Scientist: The target is an Asp23/Gls24 family envelope stress response protein from Actinomycetota: MVSLKGRKIERGGIIVVTKKKATFIEEKGVRVEIAESVIAATAIENISDIPGIAGFRDGKIDKVVGRLARGKPTKSVIVTPKEKELVDVDLYLVVQPRVSIPKISNSVKKLIKENIQTLTKVNVDNTIIHVSGIDISKS
The starting design is a 68-residue minibinder: QAEELFEAADYAILITVDSPEEIEEAIKRYSDMIKRLFRLFKGYPPLHVFVRSKDGEVYELELEEDDQ

Here is the predicted structure of the unmutated complex.
Amino acid sequence: MVSLKGRKIERGGIIVVTKKKATFIEEKGVRVEIAESVIAATAIENISDIPGIAGFRDGKIDKVVGRLARGKPTKSVIVTPKEKELVDVDLYLVVQPRVSIPKISNSVKKLIKENIQTLTKVNVDNTIIHVSGIDISKS
Amino acid sequence: QAEELFEAADYAILITVDSPEEIEEAIKRYSDMIKRLFRLFKGYPPLHVFVRSKDGEVYELELEEDDQ
């Protein structure tokens, strides 16, 4: 069984004044702000399960996942907050040869939408899949 | 204060309620979402989930495993 435990925060430590993009859920007196980075990492969960994807524009899937996990920007997964509870997603992929780009794009759009909406309750308005290249190396 | 904590963390969620009495209910309402997100970030620099009332103290939620 997994549960949540609250711990009082001791003030101090490092203060970084960096404006980050965020969206929010607001429901009945409760406001939940979610950093863009959380949504971006959520969006691509299990994307390697889709056949025909060779990687992202700026690297292999593992590299891009690693950059997101460290909170570093990537040019391959761009989440743009719009109104509350609403985001757009742009994803830049490299595909394998001899794949159906429309089929891969549809599968990825469904995955992104399901991941974000199921895991964060944030809605996805537009999803654009950019095919940035084809990996002609052996595979 | 709570805003500063939110801005400092790479992966952050901040839950704000009107009064301290509403904290427990808010945690319950979003518990499933929070647990799923904690599991997603397991093995990476941690997701930080902060909870506070307006002008109140800030709490950070942690995932605990109970082996019972």
How does it sit?

Colleague: Its first strand pairs with target residues 31 to 35, and its third with the target's N-terminal strand. Its second helix lies against target Leu4, Val38, Thr42 and Leu119. Every structure and binding effect here is computed rather than measured.

Scientist: Take R36K+L61N+E65Q. Binder Arg36 hydrogen-bonds to target Thr118's backbone, while Leu61 and Glu65 only graze the target. Stronger or weaker?

Colleague: Much weaker, by prediction. Lys36 loses that bond, and Asn61 puts a polar group beside target Leu4. Either could hurt.

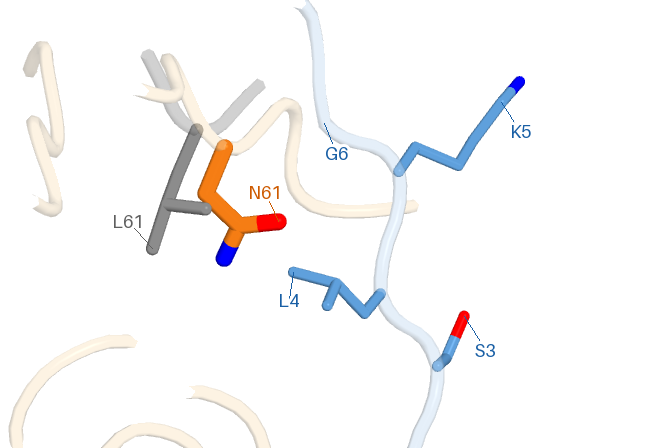
L61N near target Leu4, Lys5 and Gly6, with the old side chain gray, the new orange and the target blue. Throughout, dashed lines are the polar contacts of just the one model drawn; the description keeps to bonds found in a majority of the models.

Scientist: Would E4L+A12N+T16M change binding? Binder Glu4 has no steady partner; Ala12 and Thr16 pair with the target's backbone.

Colleague: Essentially not, in the prediction. The pairing persists. Asn12 adds contact with target Val38, and Met16 with Arg31 and Glu33, but losses along the binder's first helix may offset them.

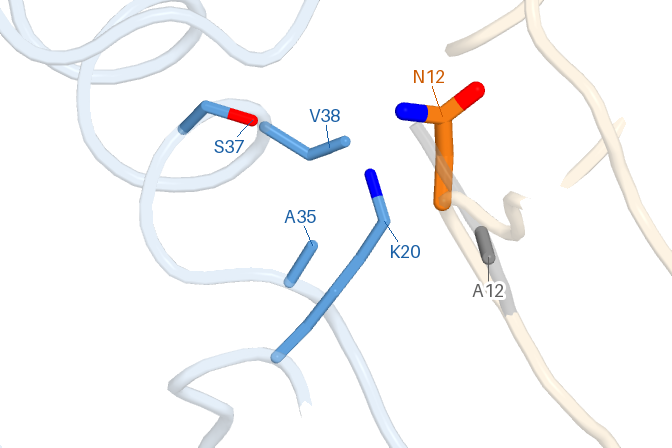
A12N with target Ala35, Ser37 and Val38.

Scientist: Is Y11N+I34L+L40F predicted to bind better? Binder Tyr11 lies against target Ser37, Val38 and residues around Ala69; Ile34 meets target Leu4, and Leu40 meets Thr42 and Glu45.

Colleague: Yes, and it becomes the parent. Asn11 hydrogen-bonds to target Ser37 and Ala69's backbone, Leu34 still meets Leu4, and Phe40 also reaches Ala41. A compact polar group and a broader hydrophobic face may both help.

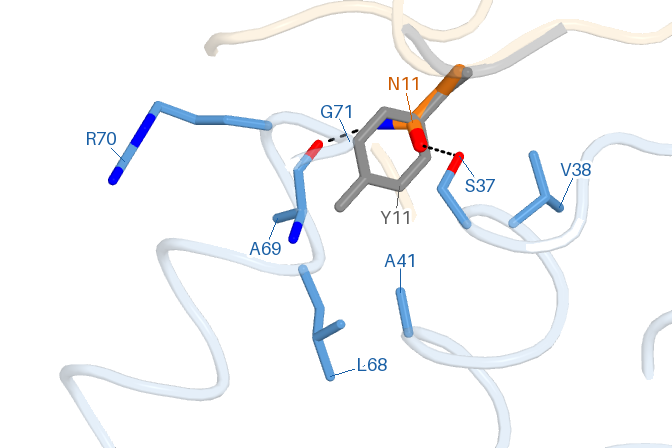
Y11N with target Ser37, Val38 and Ala69.

Scientist: How does E3R+Y44R+V58A compare? In this parent, binder Glu3 and Tyr44 lack steady contacts, and Val58 pairs with target Ile9.

Colleague: It is predicted stronger, so all three carry forward. Arg3 and Arg44 form salt bridges with target Glu33 and Glu45, while Ala58 nestles against Ile9. Complementary charge is a plausible reason, though no substitution is isolated.

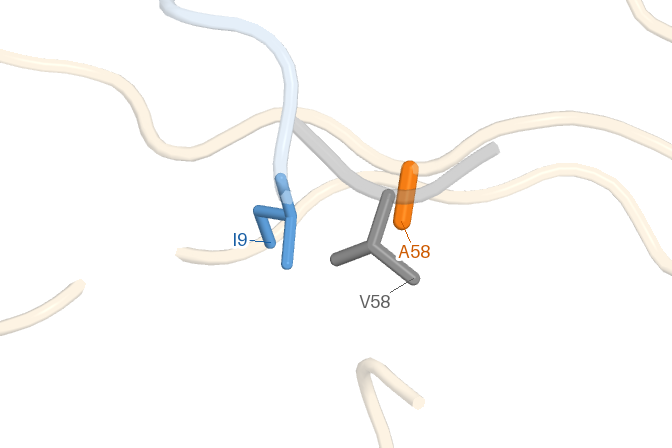
V58A with target Ile9.

Scientist: Would M33T+L37T+A58W make a difference? Binder Met33 touches target Thr120 and Lys121, Leu37 touches Leu119, and Ala58 touches Ile9.

Colleague: Yes, predicted binding is far weaker. Thr33 shifts to target Leu119, Thr37 hardly reaches it, and Trp58 stays on Ile9. The short threonines probably cover this patch poorly.

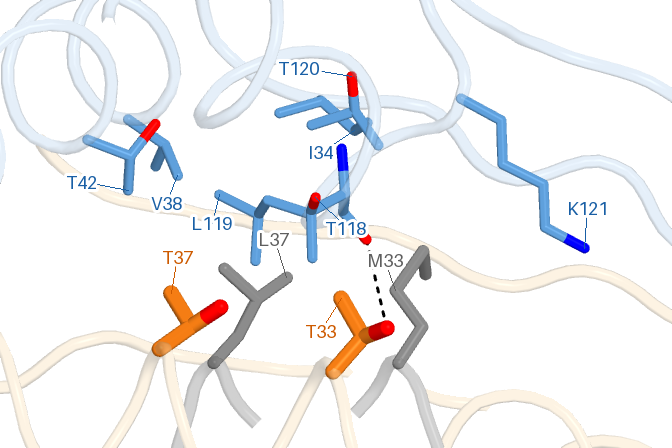
M33T and L37T near target Leu119, Thr120 and Lys121.

Scientist: Is L5I+E7Q an improvement? Binder Leu5 rests on target Ile9; Glu7 touches Lys19 and bonds to Lys20's backbone.

Colleague: No, it is predicted worse. Ile5 moves to target Gly13, Gln7 has no steady contact, and binder Phe6 leaves Lys20. The first helix seems to shift.

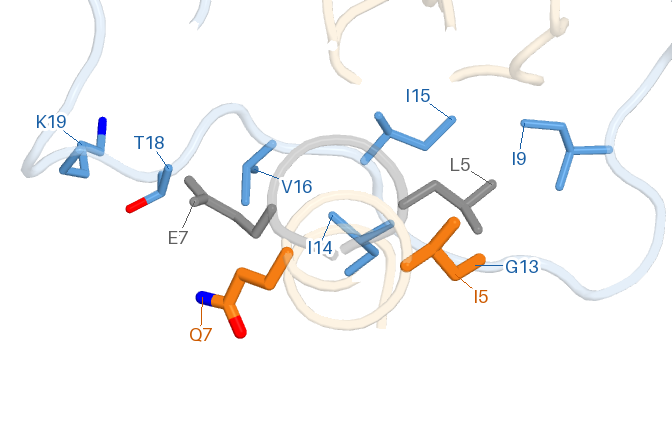
E7Q and L5I near target Ile9, Gly13 and Lys19.

Scientist: Stronger or weaker with F6L+E7D+E60M? Binder Phe6 covers target Lys20, Glu33 and Ala35, Glu7 holds Lys19 and Lys20, and Glu60 salt-bridges Arg7.

Colleague: Weaker, as modelled. Leu6 and Asp7 largely disengage, perhaps for lack of reach. Met60 keeps the backbone pairing but has no charge for target Arg7.

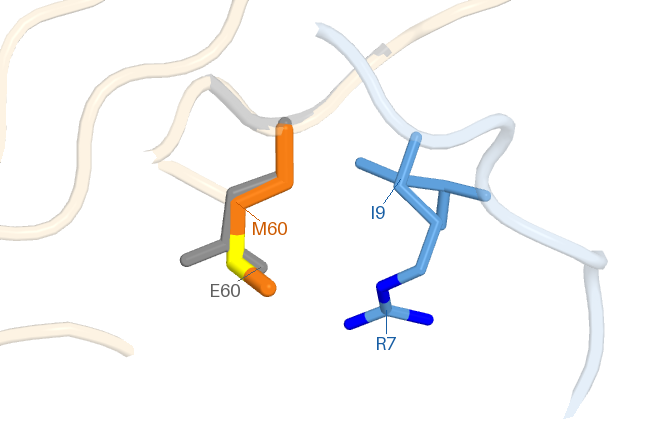
E60M with target Arg7 and Ile9.

Scientist: Would E7Q+N11H+F41S alter binding? Binder Glu7 holds target Lys19 and Lys20, Asn11 bonds to Ser37 and Ala69, and Phe41 covers Val38 and Ala41.

Colleague: The prediction is weaker binding. Gln7 keeps only target Lys20, His11 loses the Ala69 bond, and Ser41 has no steady partner. Uncovering hydrophobic surface is a likely cost.

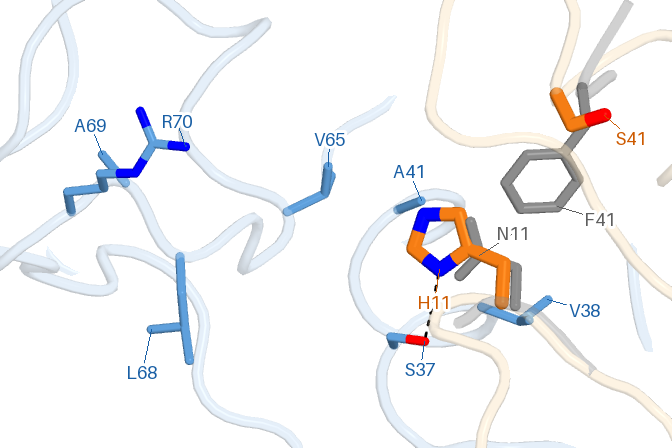
N11H and F41S near target Ser37, Val38, Ala41 and Ala69.

Scientist: Is L14Y+R29K+E60F expected to bind better? Binder Leu14 pairs with target Glu33, Arg29 bonds to Glu27's backbone, and Glu60 bridges to Arg7.

Colleague: No, it is predicted far worse. Tyr14 lies against target Glu33 and Lys29 salt-bridges Glu27, but the binder's bridges from positions 3 and 60 disappear, which may outweigh those gains.

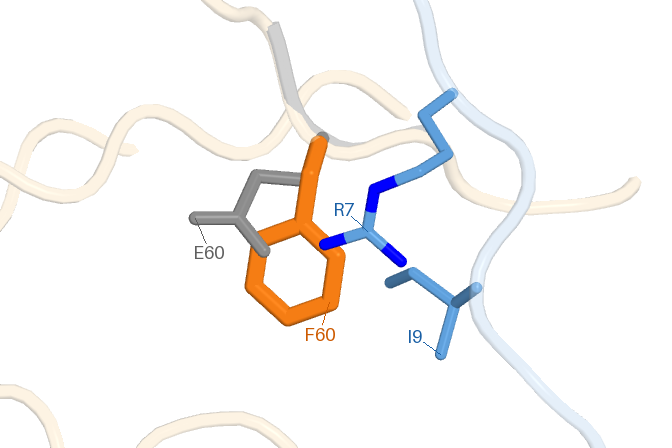
E60F with target Arg7 and Ile9.

Scientist: Which way does E4L+L47W+F50I go? Binder Glu4 is free, Leu47 brushes target Val38, and Phe50 rests on Ile9.

Colleague: Toward much weaker predicted binding. Leu4 stays free, Trp47 meets target Val38 and Ile50 keeps Ile9, yet binder Arg3 and Phe6 lose contacts. Repacking within the binder might displace that helix.

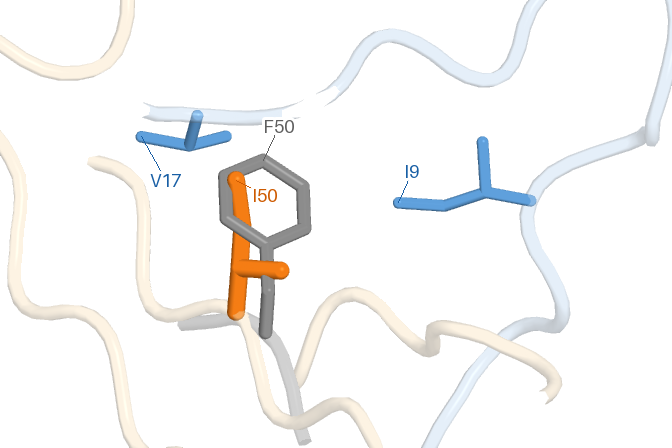
F50I with target Ile9 and Val17.

Scientist: Would R29Q+F40L+A58T matter? Binder Arg29 bonds to target Glu27, Phe40 spans Ala41, Thr42, Glu45 and Leu119, and Ala58 touches Ile9.

Colleague: Yes, modelled binding weakens. Gln29 loses its bond, Leu40 misses target Ala41 and Leu119, and Thr58 retains only backbone pairing. Each loss could contribute.

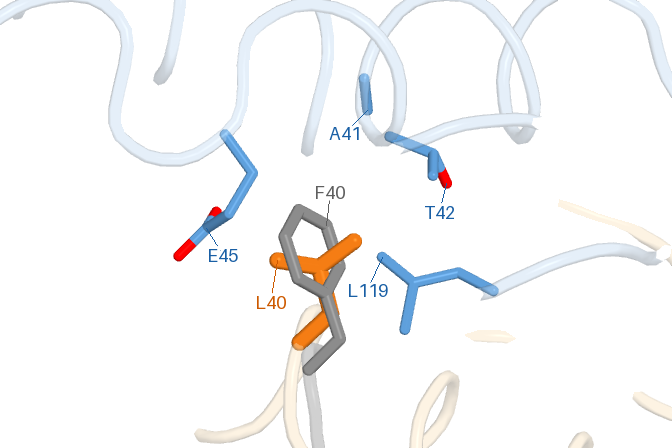
F40L near target Ala41, Thr42, Glu45 and Leu119.

Scientist: Does I13T+F38V beat the parent? Binder Ile13 sits against target Ile34, and Phe38 against Leu4.

Colleague: No, it is predicted far worse. Both smaller side chains largely lose those partners, probably leaving gaps in the hydrophobic interface.

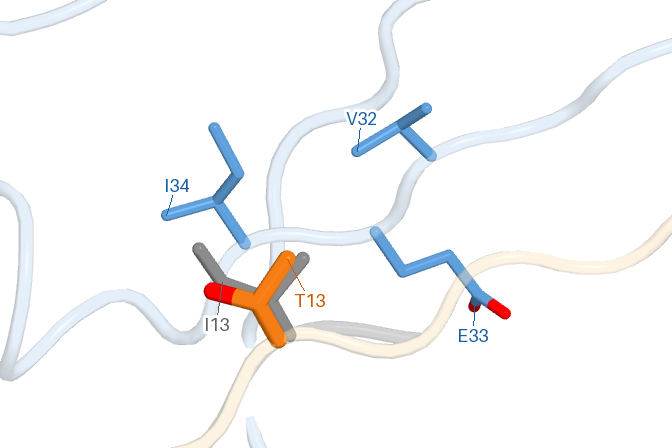
I13T with target Val32, Glu33 and Ile34.

Scientist: Is R36I+E64I stronger or weaker? Binder Arg36 bonds to target Thr118; Glu64 pairs with Ser3 and lies beside Lys5.

Colleague: Predicted weaker. Ile36 cannot make that hydrogen bond. Ile64 keeps its contacts, but gives up a negative charge that may suit target Lys5.

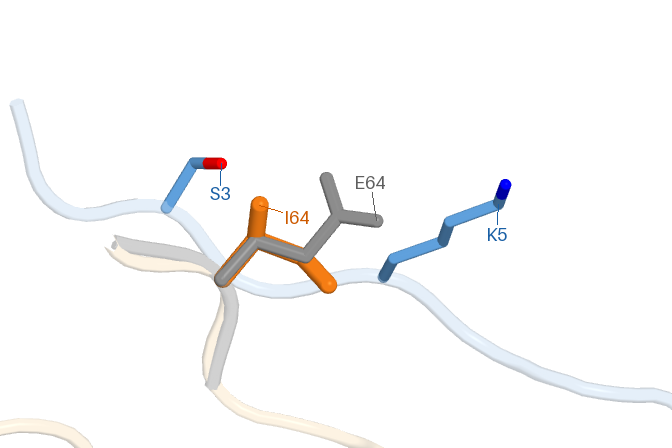
E64I with target Ser3 and Lys5.

Scientist: Would A26Y+L37V+F40Y bind differently? Binder Ala26 touches target Val30, Leu37 touches Leu119, and Phe40 spans Ala41, Thr42, Glu45 and Leu119.

Colleague: Yes, more weakly by prediction. Tyr26 adds a hydrogen bond to target Lys28, and Tyr40 to Ala41 and Glu45. But Val37 only skims Leu119, and binder Val17 leaves target Val30, so lost hydrophobic packing may dominate.

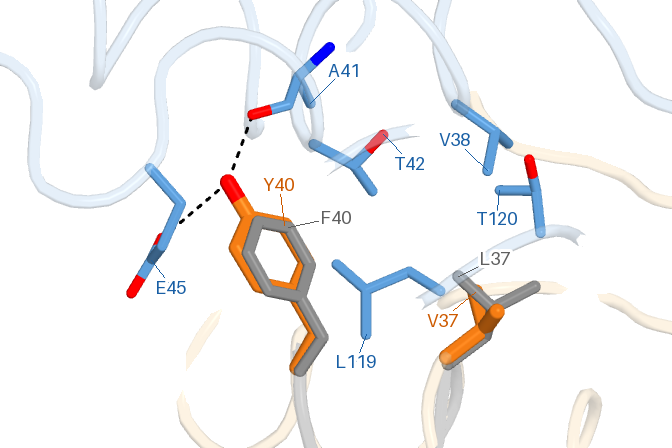
F40Y and L37V near target Ala41, Glu45 and Leu119.

Scientist: Is I13L+L14I+E60Q predicted better? Binder Ile13 meets target Ile34, Leu14 pairs with Glu33, and Glu60 bridges to Arg7.

Colleague: No, the prediction is far worse. Leu13 and Ile14 add contacts, but Gln60 offers target Arg7 only a neutral hydrogen bond, and the first helix loses several contacts. Charge at 60 again looks useful, though it never changes alone.

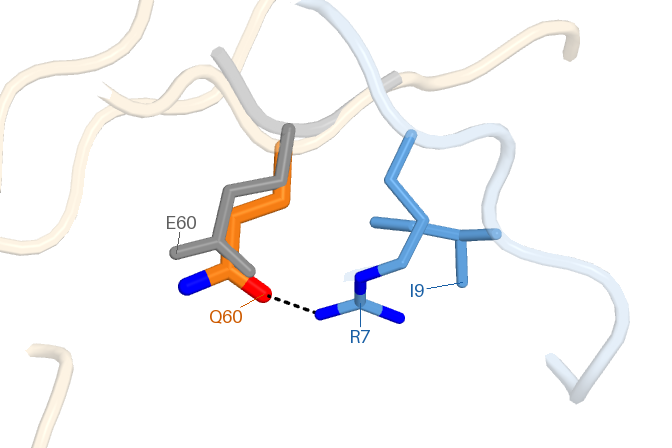
E60Q with target Arg7 and Ile9.

Scientist: How does L5I+E64Y fare? Binder Leu5 touches target Ile9, and Glu64 meets Ser3 and Lys5.

Colleague: It is modelled as weaker. Ile5 keeps target Ile9 and Tyr64 spreads over Ser3, Leu4 and Lys5. The missing charge, or binder Phe6 slipping off target Lys20 and Ala35, could be responsible.

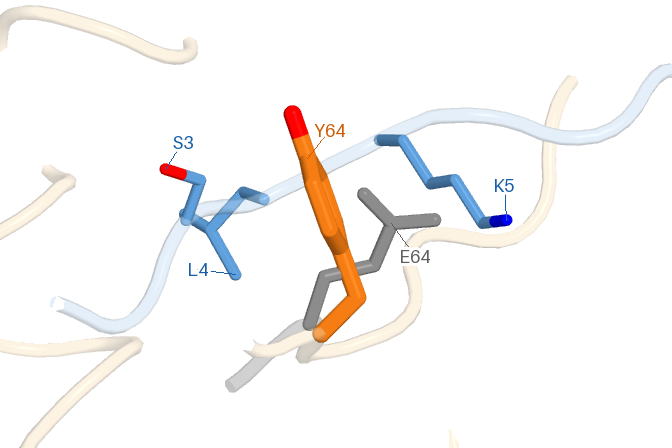
E64Y with target Ser3, Leu4 and Lys5.

Scientist: Would N11D+A12I+R36Q shift binding? Binder Asn11 bonds to target Ser37 and Ala69, Ala12 pairs with Ala35, and Arg36 bonds to Thr118.

Colleague: Yes, it is predicted much weaker. Ile12 keeps its pairing, but Asp11 loses the bond to target Ala69, plausibly because it lacks asparagine's hydrogen donor. Gln36 loses the Thr118 bond, and the first helix's contacts shift.

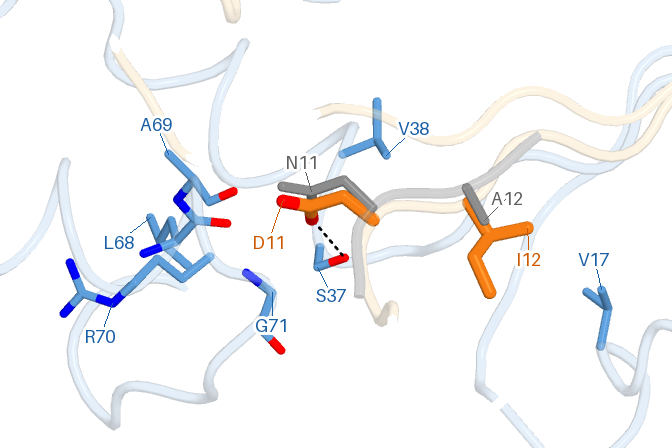
N11D and A12I near target Ser37, Val38 and Ala69.

Scientist: Is L5F+A8G+F40Y the better binder? Binder Leu5 touches target Ile9, Ala8 grazes Ile15, and Phe40 reaches from Ala41 to Leu119.

Colleague: No, it is predicted worse. Phe5 keeps target Ile9, while Tyr40 bonds to Ala41 but loses Leu119. Gly8 may also loosen the helix.

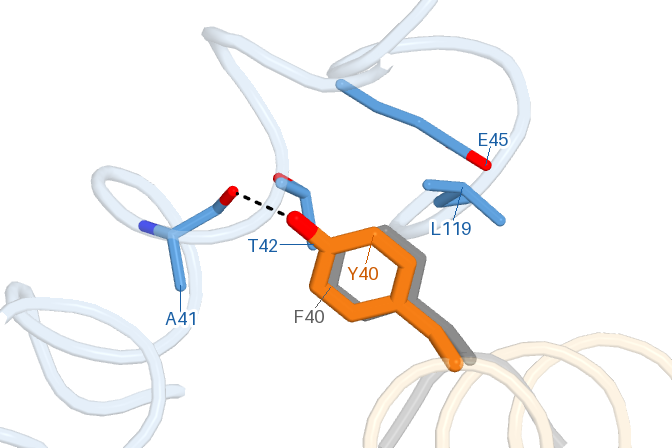
F40Y near target Ala41, Thr42, Glu45 and Leu119.

Scientist: Stronger or weaker with P45G+D66E? Binder Pro45 rests on target Arg70, and Asp66 pairs with Met1.

Colleague: Predicted stronger, so both are kept. Gly45 only brushes target Ala69, Glu66 preserves the pairing, and binder Phe41 now reaches Ala69. A more flexible loop might help, but the contacts don't clearly explain the gain.

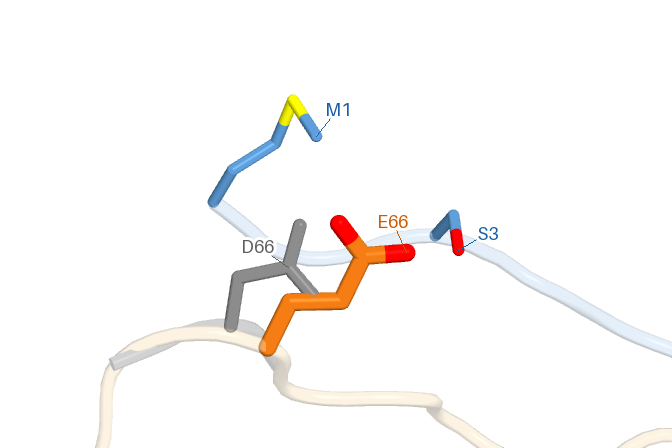
D66E with target Met1 and Ser3.

Scientist: Which design is best overall?

Colleague: That one, combining E3R+Y11N+I34L+L40F+Y44R+P45G+V58A+D66E. It is predicted to bind far better than the start, with a confidently modelled interface.

Its sequence is: QARELFEAADNAILITVDSPEEIEEAIKRYSDMLKRLFRFFKGRGPLHVFVRSKDGEAYELELEEEDQ

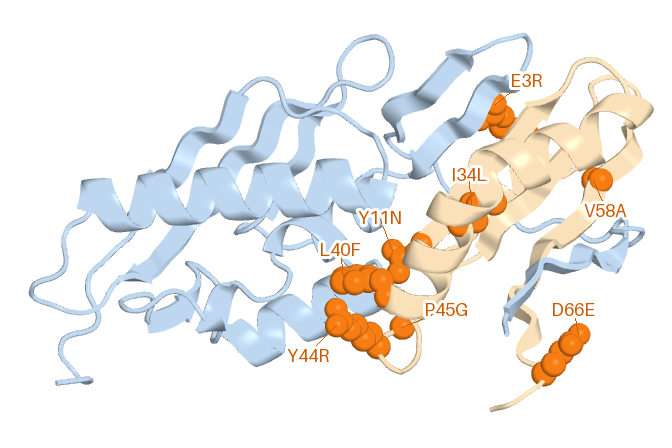
The final complex, target pale blue and binder pale orange, with changed side chains as orange spheres.

Scientist: So what does this target want?

Colleague: Substitutions come in groups, so individual roles are inferred. The predictions favor two paired strands, around binder positions 12 to 16 and 58 to 64, with hydrophobic side chains between them: Ile13 on target Ile34, Leu34 and Phe38 on Leu4, Leu37 and Phe40 on Leu119, and Phe41 on Val38. Binder Leu5, Phe6 and Glu7 appear to seat the first helix, and a small residue suits 58.

They also favor matched polar groups: binder Arg3 and Arg44 facing target Glu33 and Glu45, Glu60 and Glu64 beside target Arg7 and Lys5, and Asn11 and Arg36 bonding to the target's backbone. They argue against shrinking the hydrophobic anchors, neutralizing those glutamates, or gaining contacts at the first helix's expense.